A site that mixes greasy helical side chains with charged and polar loops poses a double problem: a binder must cover the nonpolar surface while compensating any polar groups it takes out of water. Here the site lay on a STAS/SEC14 domain-containing protein from Anaerolineae, and the binder was an antibody Fv. All structures and binding outcomes below were computed predictions, not measurements.

Target sequence: MPSELFWHPDLLQVLVMKFSGAVSLDEALDRTVEEGEFIKQADTKVHTIIDLREVTGVPNDFLSVVPRIGTMPAASHPNAGYKVVVGARGLAKVFLDIFSNVVRRLIMVDTMEEAEAFLREKLEEGGEQA

Starting Fv: VH: EVQLQESGPSLVKPSQTLSLTCSVTGDSITSQIWSWIRKFPGNKLEYMGYILSNGRPVYHPSLKSRISITRDTSKNQYYLQLNSVTTEDTATYYCARVDGVYWGQGTSVTVSS VL: DIVLTQSPATLSVTPGDSVSLSCRASQSIAKDLHWYQQKSHESPRLLIKYASQLLSGIPSRFSGSGSGTDFTLSINSVETEDFGMYFCQQDYSVYFTFGGGTKLEIK

Structure prediction before any mutation:
């Protein structure tokens, strides 16, 4: 599967967005729309782990969607929580640094274990800070 | 068809600034990411840096104090400036699209008194 | 800096021989390793992306394999137009680097 979106099996209100192989712009946007639908229907903050460990490429013009991403519910909805990106490297890392200007609480870590530990700590602190 | 062409001086004196131009045809410079790469005598390649589609550059740390990559979108060109050159900067300089599919033919630059 | 070490430095073969060129990374770079060919007085030509993905228009005698730290470019039945320099390059870091190169030459 080139991309999947599913609830984390152990962490409450945490989505996992996983990409594999070459990521198309349309595929990334489709998953972001789906993420936004879950966020809109939730009663509390929804956090997302974005797993890029198996990605082999991103579009060279990915920056063209920066303004659009900032307006989508996944980024702008009051229930949008942390976005914890796992395994970003090369151009993906450069793009994500730029995306952090329009996506609040975007964090990059190296491993899934780090992402899970970070979010577990935030959930134990009583959830989200606005 | 995408084509890249380097231009600039073939001889530069030590301590001066090396300035090169890459002219791009067949593609819009604002829709892609563009690179500068050089090959030293002895067949060693160095990736110098690249400029993003929004105009922000990324430089190799070893060159960060001396390098500048800029562009002129109206001319569909991007540029390399390398300050304070020494004989160790003697190389063939290439412009390329970041994905490695399109390269210029290369321009030979000698740094010599 | 991620250092890519290519071996051997020079490989002398007869057309028709099959060869393997090695690229070893100083740390894991997943599959973020690309192979280029450069002949005398020509610009580099991209052969393989992401360790094993052969570019359109590149002969099927070229193949790539590996992940992590150890990568191989294989040429099955070398042809006369294959002689020249071969470089690996990583884009795992935001600071891209090349290997030192392998010269493939006629015996």
């Amino acid at each position: 599967m080139p991309s999947e979106l599913f609830w984390h099996p152990d962490l409450l209100q945490v989505l996992v967005m996983k990409f594999s192989g070459a990521v198309s712009l349309d595929e990334a946007l489709d998953r972001t729309v789906e993420e936004g639908e879950f966020i809109k229907q939730a009663d509390t903050k929804v956090h997302t782990i974005i797993d890029l460990r198996e990605v082999t490429g991103v579009p060279n013009d990915f920056l063209s969607v920066v303004p659009r991403i900032g307006t989508m519910p996944a980024a702008s909805h009051p229930n949008a929580g942390y976005k914890v990106v796992v395994g970003a490297r090369g151009l993906a890392k450069v793009f994500l640094d730029i995306f952090s200007n329009v996506v609040r609480r975007l964090i990059m870590v190296d491993t899934m274990e780090e992402a899970e530990a970070f979010l577990r700590e935030k959930l134990e602190e009583g959830g989200e800070q606005a | 068809e995408v084509q890249l062409q380097e231009s600039g001086p073939s001889l530069v004196k030590p301590s001066q600034t090396l300035s090169l131009t890459c002219s791009v045809t067949g593609d819009s410079i604002t829709s892609q990411i563009w690179s500068w790469i050089r090959k030293f005598p002895g067949n060693k390649l160095e990736y110098m840096g690249y400029i993003l589609s929004n105009g922000r550059p990324v430089y190799h740390p070893s060159l960060k104090s001396r390098i500048s990559i800029t562009r002129d979108t109206s001319k569909n060109q991007y540029y390399l400036q390398l300050n304070s050159v020494t004989t160790e900067d003697t190389a063939t300089y290439y412009c390329a699209r970041v994905d490695g599919v399109y390269w210029g033919q290369g321009t030979s630059v000698t740094v010599s008194s | 800096d991620i250092v890519l070490t290519q071996s051997p430095a020079t490989l002398s073969v007869t057309p028709g021989d099959s060869v393997s060129l090695s690229c070893r990374a100083s740390q894991s770079i997943a599959k973020d390793l690309h192979w280029y060919q450069q002949k005398s007085h020509e610009s580099p030509r991209l052969l393989i992306k992401y360790a094993s993905q052969l570019l359109s228009g590149i002969p099927s005698r070229f193949s790539g394999s590996g992940s992590g730290t150890d990568f191989t470019l294989s040429i099955n039945s070398v042809e006369t137009e294959d002689f020249g320099m071969y470089f690996c390059q990583q884009d795992y870091s935001v600071y891209f680097t090349f290997g030192g190169g392998t010269k493939l030459e006629i015996k």

Binder residues carry H: for the heavy chain or L: for the light, target residues have no prefix, and numbering is sequential along each chain. Initially, the heavy chain met the target's helices at Leu63, Leu91, Val94 and Phe95, and a loop at Asn60. The light chain met loop residues Thr56, Arg89 and Gly90 and the adjoining helix. Each round mutated the running best, beginning with this Fv.

## Round 1

H:Ile33Thr/H:Leu52Asp scored far below the starting design. H:Ile33 in CDR-H1 had rested against Asn60, Leu91 and Phe95, and H:Leu52 in CDR-H2 against Leu63 and Val94. The variant could not be placed reliably. Burying a carboxylate among nonpolar side chains was a plausible cause, although the mutations were not separated.

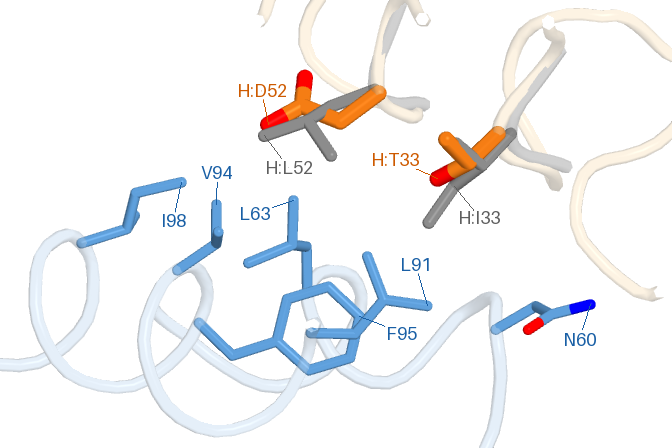
H:Ile33Thr/H:Leu52Asp is overlaid on the earlier pose near Asn60, Leu63, Leu91, Val94 and Phe95, with old side chains gray, new ones orange and target residues blue. Throughout, dashed lines are the polar contacts of just the one model drawn; the discussion ignores those that don't recur across predictions.

## Round 2

The predicted effect of H:Ile33Ala/H:Val98Thr was strongly negative. Both H:Ile33 and H:Val98, in CDR-H3, had touched Leu91, and no dependable binding geometry remained. Shortening one and making the other polar may have left that leucine poorly covered.

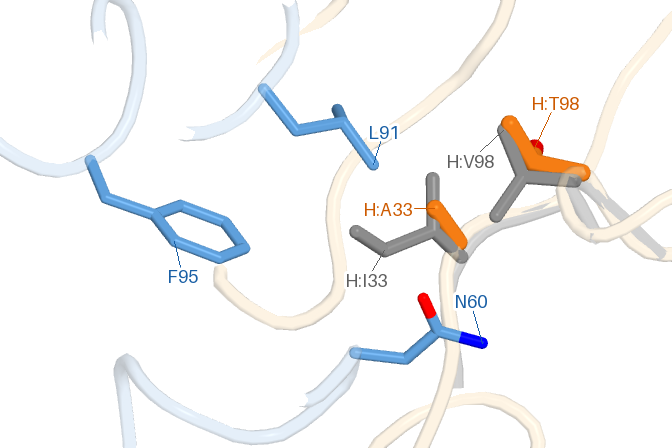
H:Ile33Ala/H:Val98Thr is superimposed on the earlier pose beside Asn60, Leu91 and Phe95.

## Round 3

With H:Ser31His/L:Asp32Gln, the modelled interaction became much weaker. H:Ser31 had only grazed Asp61, whereas L:Asp32 in CDR-L1 had formed a salt bridge with Arg89. The variant's placement was uncertain, but neutral glutamine cannot preserve an ion pair, which suggested one reason for the decline.

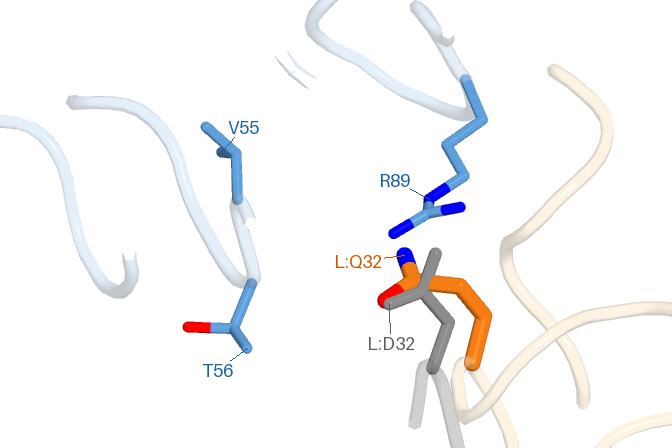
L:Asp32Gln is shown with Val55, Thr56 and Arg89.

## Round 4

L:Ala30Leu/L:Val94Ile outperformed the starting design in silico. In CDR-L1, alanine had scarcely reached Arg89, but leucine lay against it. In CDR-L3, isoleucine kept valine's contacts with Gly90, Lys93 and Val94. Arginine and lysine have hydrocarbon stems, so either larger side chain might have improved the packing. Both mutations entered the running best.

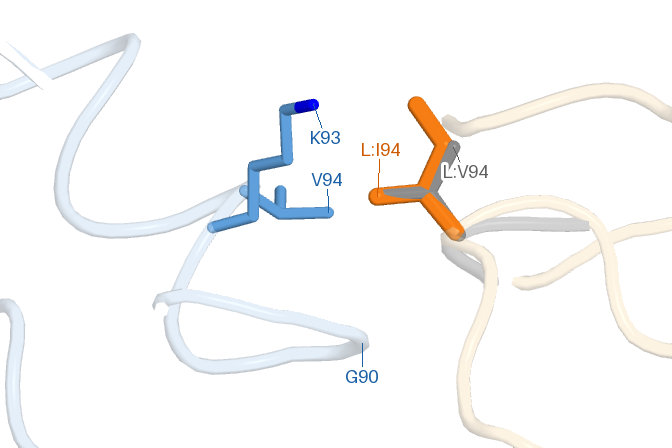
L:Val94Ile appears beside the target's Gly90, Lys93 and Val94.

## Round 5

H:Ile33Ala/L:Tyr92Phe was predicted to be highly deleterious. L:Tyr92 in CDR-L3 had leaned on Arg89 and made a backbone-to-backbone hydrogen bond with Gly90, both chemically possible for phenylalanine. Yet no credible complex emerged. Alanine at H:33, shared with round 2, was the likelier cause, though the missing hydroxyl could also have mattered.

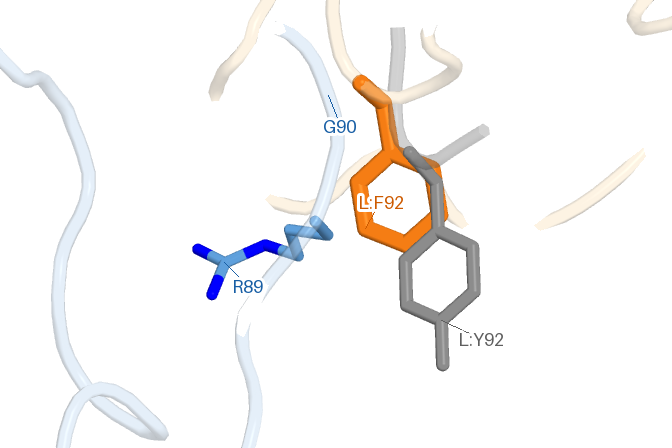
L:Tyr92Phe is shown with Arg89 and Gly90.

## Round 6

H:Gln32Asn/H:Ile33Thr/H:Leu52Ile scored above the running best. At H:32, a hydrogen bond to Asn60 gave way to simple packing. H:Thr33 retained only Leu91 among isoleucine's partners, while H:Ile52 kept Val94 and exchanged Leu63 for Phe95.

The two β-branched residues may have divided the nonpolar patch more effectively, but no single mutation could be credited. Because threonine was tolerated here, aspartate became the stronger suspect in round 1. All three mutations were carried forward.

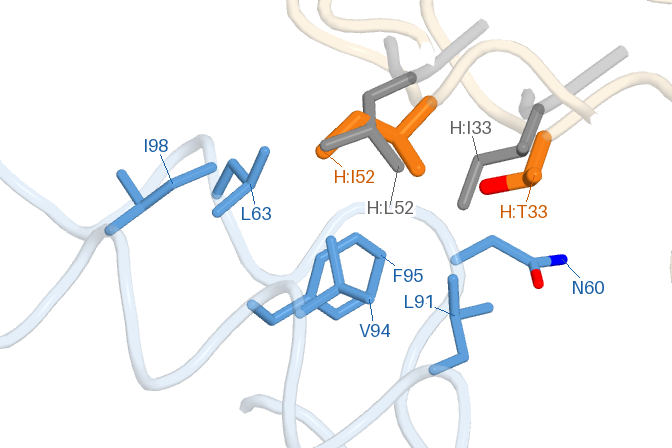
H:Ile33Thr/H:Leu52Ile is drawn among Asn60, Leu63, Leu91, Val94, Phe95 and Ile98.

## Round 7

H:Thr33Glu/L:Tyr92Val greatly underperformed the new running best in silico. H:Glu33 kept Leu91 and added Phe95, and L:Val92 preserved both the Arg89 contact and the backbone bond to Gly90. Lost partners therefore did not explain the result. A charge against nonpolar residues, or the removal of an aromatic ring beside arginine, may have been costly.

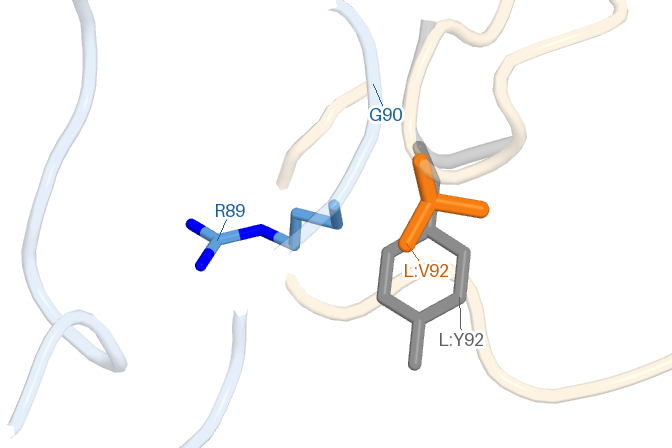
L:Tyr92Val appears next to Arg89 and Gly90.

## Round 8

For H:Ile52Trp/L:Ser93Gln, the predicted effect was large and negative. H:Ile52 had fitted against Val94 and Phe95, while L:Ser93 had merely brushed Gly90. The variant had no well-defined placement, perhaps because the bulky indole could not occupy a space suited to isoleucine.

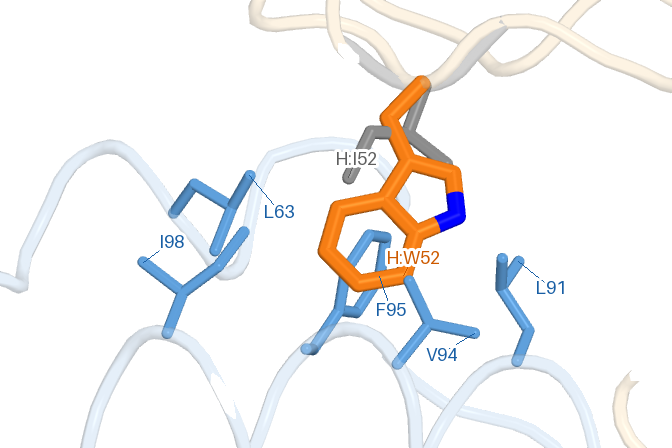
H:Ile52Trp is overlaid on the earlier pose near Leu63, Leu91, Val94, Phe95 and Ile98.

## Round 9

H:Asn32Glu/L:Leu30Gly weakened the modelled interaction. Glutamate stayed against Asn60 and added a hydrogen bond, but glycine gave up leucine's contact with Arg89. The new bond may have been too little to offset lost packing, a more flexible loop or the desolvation of glutamate.

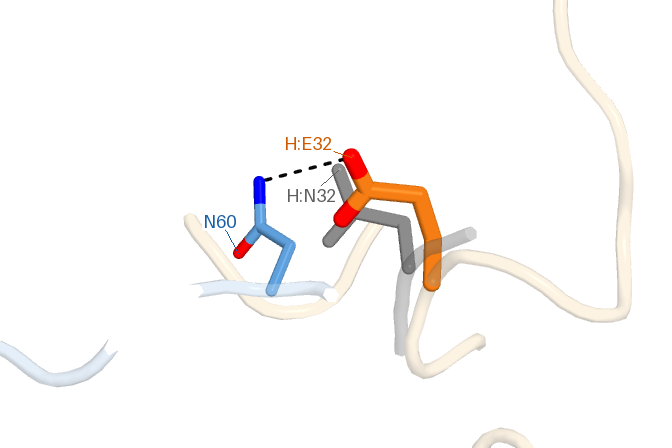
H:Asn32Glu is shown beside Asn60.

## Round 10

H:Ser31Val/H:Val58Arg scored far below the running best. H:Ser31 had lain at the fringe of Asn60 and Asp61, and H:Val58 in CDR-H2 had touched the target's Val94. The new contacts could not be modelled with confidence. A long, charged arginine seemed a poor substitute at a small nonpolar contact, although the other mutation may have contributed.

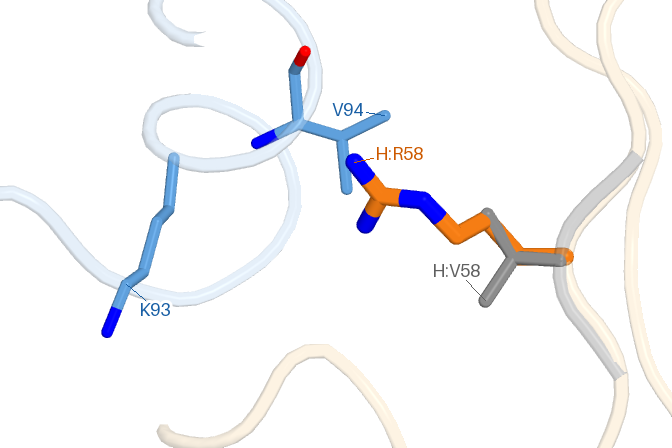
H:Val58Arg is superimposed on the earlier pose with Lys93 and Val94.

## Round 11

H:Thr33Ala/H:Arg56Lys was predicted to be strongly deleterious. Alanine lost threonine's contact with Leu91. In CDR-H2, lysine still touched Ile98 but lacked arginine's salt bridge to Asp97, so conserving the charge had not conserved the interaction. Either loss could have outweighed a new hydrogen bond between H:Asn32 and Asn60.

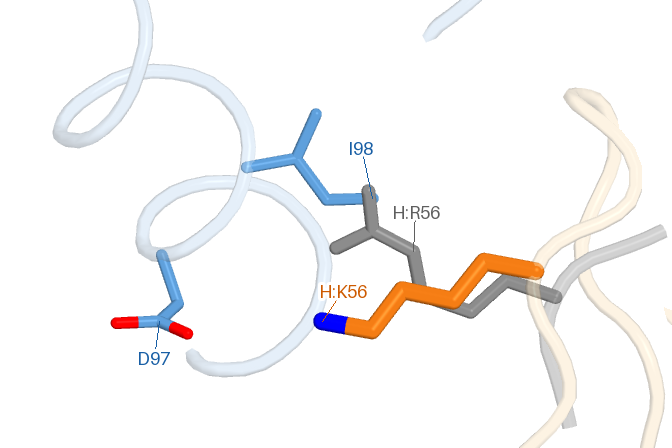
H:Arg56Lys is drawn with Asp97 and Ile98.

## Round 12

After H:Asn32Tyr/L:Leu30Asp/L:Asp91Leu, the modelled interaction was far weaker. H:Asn32 had contacted Asn60, L:Leu30 had contacted Arg89, and L:Asp91 had just reached Gly90. An aspartate near arginine might look attractive, but with three substantial changes and no trustworthy structure, the cause remained unresolved.

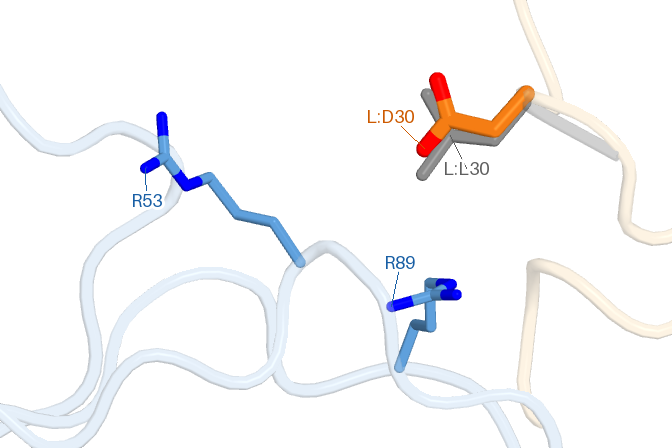
L:Leu30Asp is overlaid on the earlier pose near Arg53 and Arg89.

## Round 13

L:Tyr50Arg/L:Ser93Tyr underperformed the running best in silico. In CDR-L2, arginine still touched Thr56, but it lost tyrosine's hydrogen bond to that residue's backbone and brought a positive charge close to Arg89. L:93 remained marginal to Gly90, making the lost bond and charge repulsion the more plausible explanations.

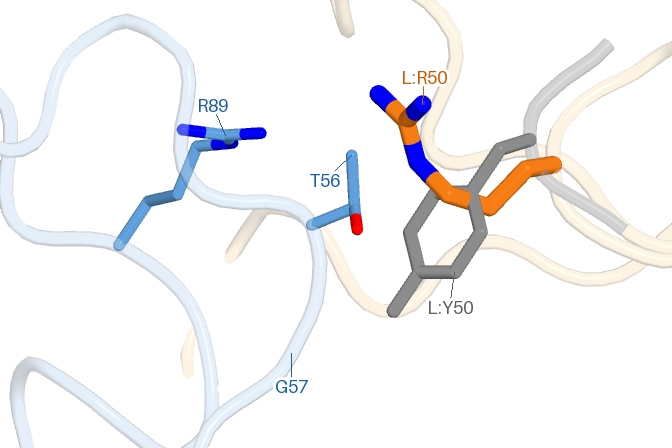
L:Tyr50Arg appears with Thr56, Gly57 and Arg89.

## Round 14

The predicted effect of L:Leu30Ile/L:Phe96Tyr was sharply negative. Isoleucine did not maintain leucine's contact with Arg89. L:Phe96 in CDR-L3 by then only skimmed Gly90, whereas tyrosine hydrogen-bonded to Glu37 and Lys40. The binder shifted, and L:Ile94 lost Lys93. The new bonds may thus have come at the expense of the existing fit.

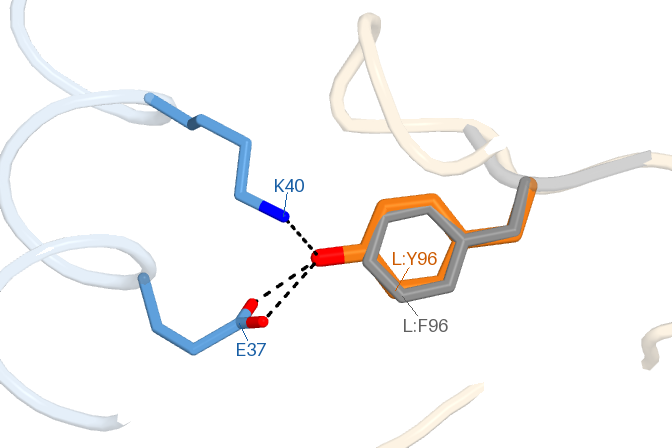
L:Phe96Tyr is shown with Glu37 and Lys40, with the old binder superimposed on the new pose.

## Round 15

L:Asp32Trp/L:Tyr50Asn scored far below the running best. It replaced both the salt-bridge partner of Arg89 and the side chain bonded to the Thr56 backbone, and no reliable arrangement was found. As in round 3, the decline was consistent with a need for negative charge at L:32, without isolating it.

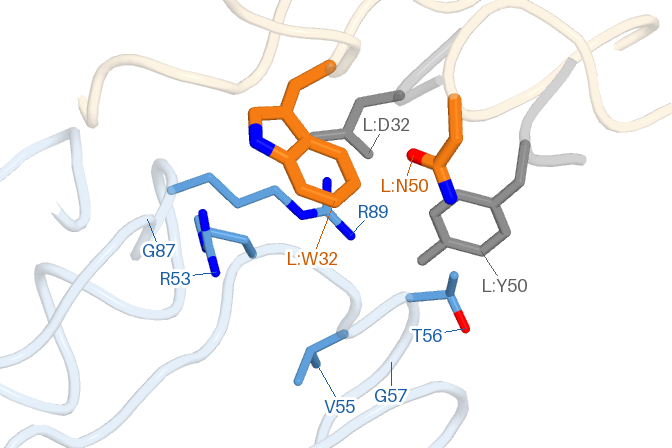
L:Asp32Trp/L:Tyr50Asn is drawn near Arg53, Val55, Thr56, Gly57 and Arg89.

## Round 16

L:Leu30Ala/L:Phe96Ser was predicted to be deleterious. Leucine's packing against Arg89 and phenylalanine's glancing contact with Gly90 disappeared, and neither small replacement engaged the target steadily. This fitted a useful role for L:Leu30, although removing the aromatic ring might also have loosened the binder's own loops.

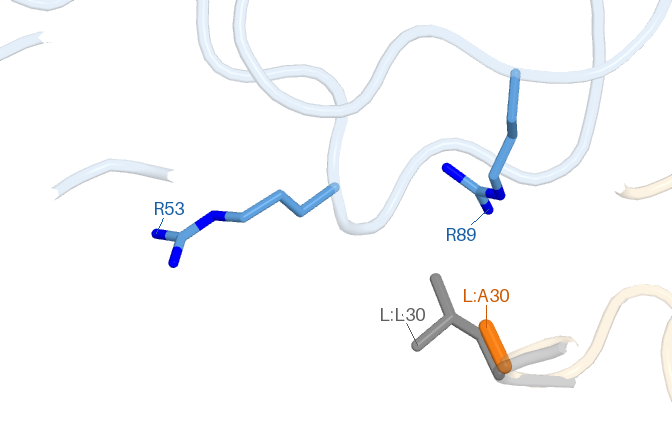
L:Leu30Ala appears beside Arg53 and Arg89.

## Round 17

H:Ser53Arg/L:Leu30Trp made the modelled interaction much weaker. H:Ser53 in CDR-H2 had hardly met Asn60 and Leu63; arginine pressed against both and against Asp61, hydrogen-bonding to the Asn60 and Asp61 backbones. Tryptophan kept Arg89 and added Glu54, Val55 and Thr56. H:Asn54 lost Leu63, possibly through crowding, but the largely expanded contacts did not readily explain so large a decline.

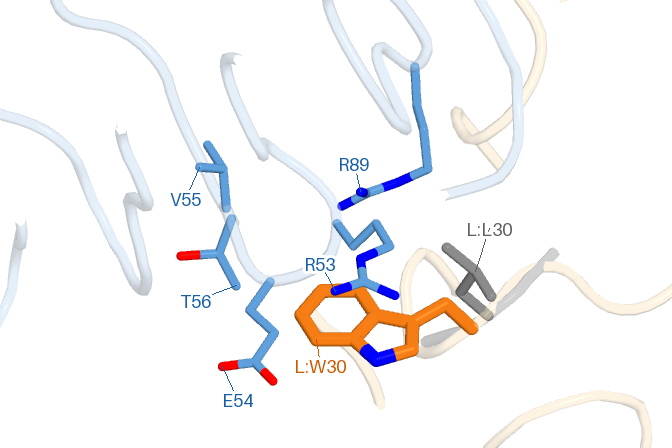
L:Leu30Trp is shown with the target's Arg53, Glu54, Val55, Thr56 and Arg89.

## The resulting design

The overall best design came from round 6 and combined H:Gln32Asn/H:Ile33Thr/H:Leu52Ile with L:Ala30Leu/L:Val94Ile. It scored far above the starting Fv, and its interface was predicted with moderate confidence.

Final Fv: VH: EVQLQESGPSLVKPSQTLSLTCSVTGDSITSNTWSWIRKFPGNKLEYMGYIISNGRPVYHPSLKSRISITRDTSKNQYYLQLNSVTTEDTATYYCARVDGVYWGQGTSVTVSS VL: DIVLTQSPATLSVTPGDSVSLSCRASQSILKDLHWYQQKSHESPRLLIKYASQLLSGIPSRFSGSGSGTDFTLSINSVETEDFGMYFCQQDYSIYFTFGGGTKLEIK

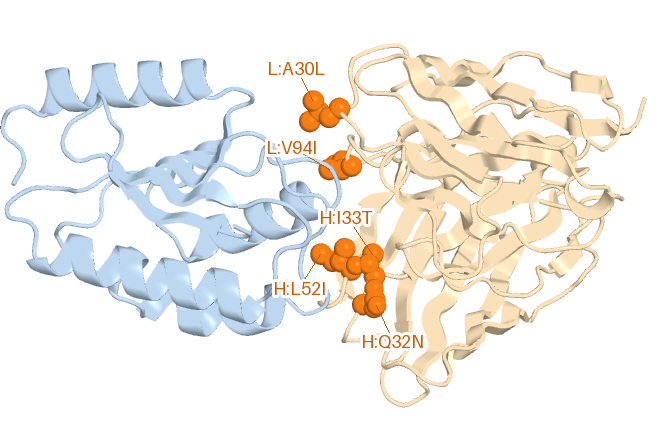
The whole final complex is shown with the target pale blue, the binder pale orange and side chains that differ from the start as orange spheres.

Because every round combined mutations, preferences at individual positions remained inferences. Against the target's helices, the predictions favored compact, uncharged side chains: threonine at H:33 on Leu91, isoleucine at H:52 on Val94 and Phe95, valine at H:58 on Val94, and isoleucine at L:94 beside Lys93 and Val94. Around these, H:Asn32 met Asn60, H:Asn54 met Leu63, and arginine at H:56 paired with Asp97.

At the target's loops, the predictions favored surrounding Arg89 with a carboxylate at L:32, leucine at L:30 and tyrosine at L:92, whose backbone bonded to Gly90, while tyrosine at L:50 bonded to the Thr56 backbone. They disfavored variants that put charge on the nonpolar patch, placed a cation beside Arg89, broke either salt bridge or cut H:33 back to alanine. Added bulk and extra hydrogen bonds did not ensure a predicted gain; the preferred binder joined modest, well-fitted side chains over the helices to complementary charges at Arg89 and Asp97.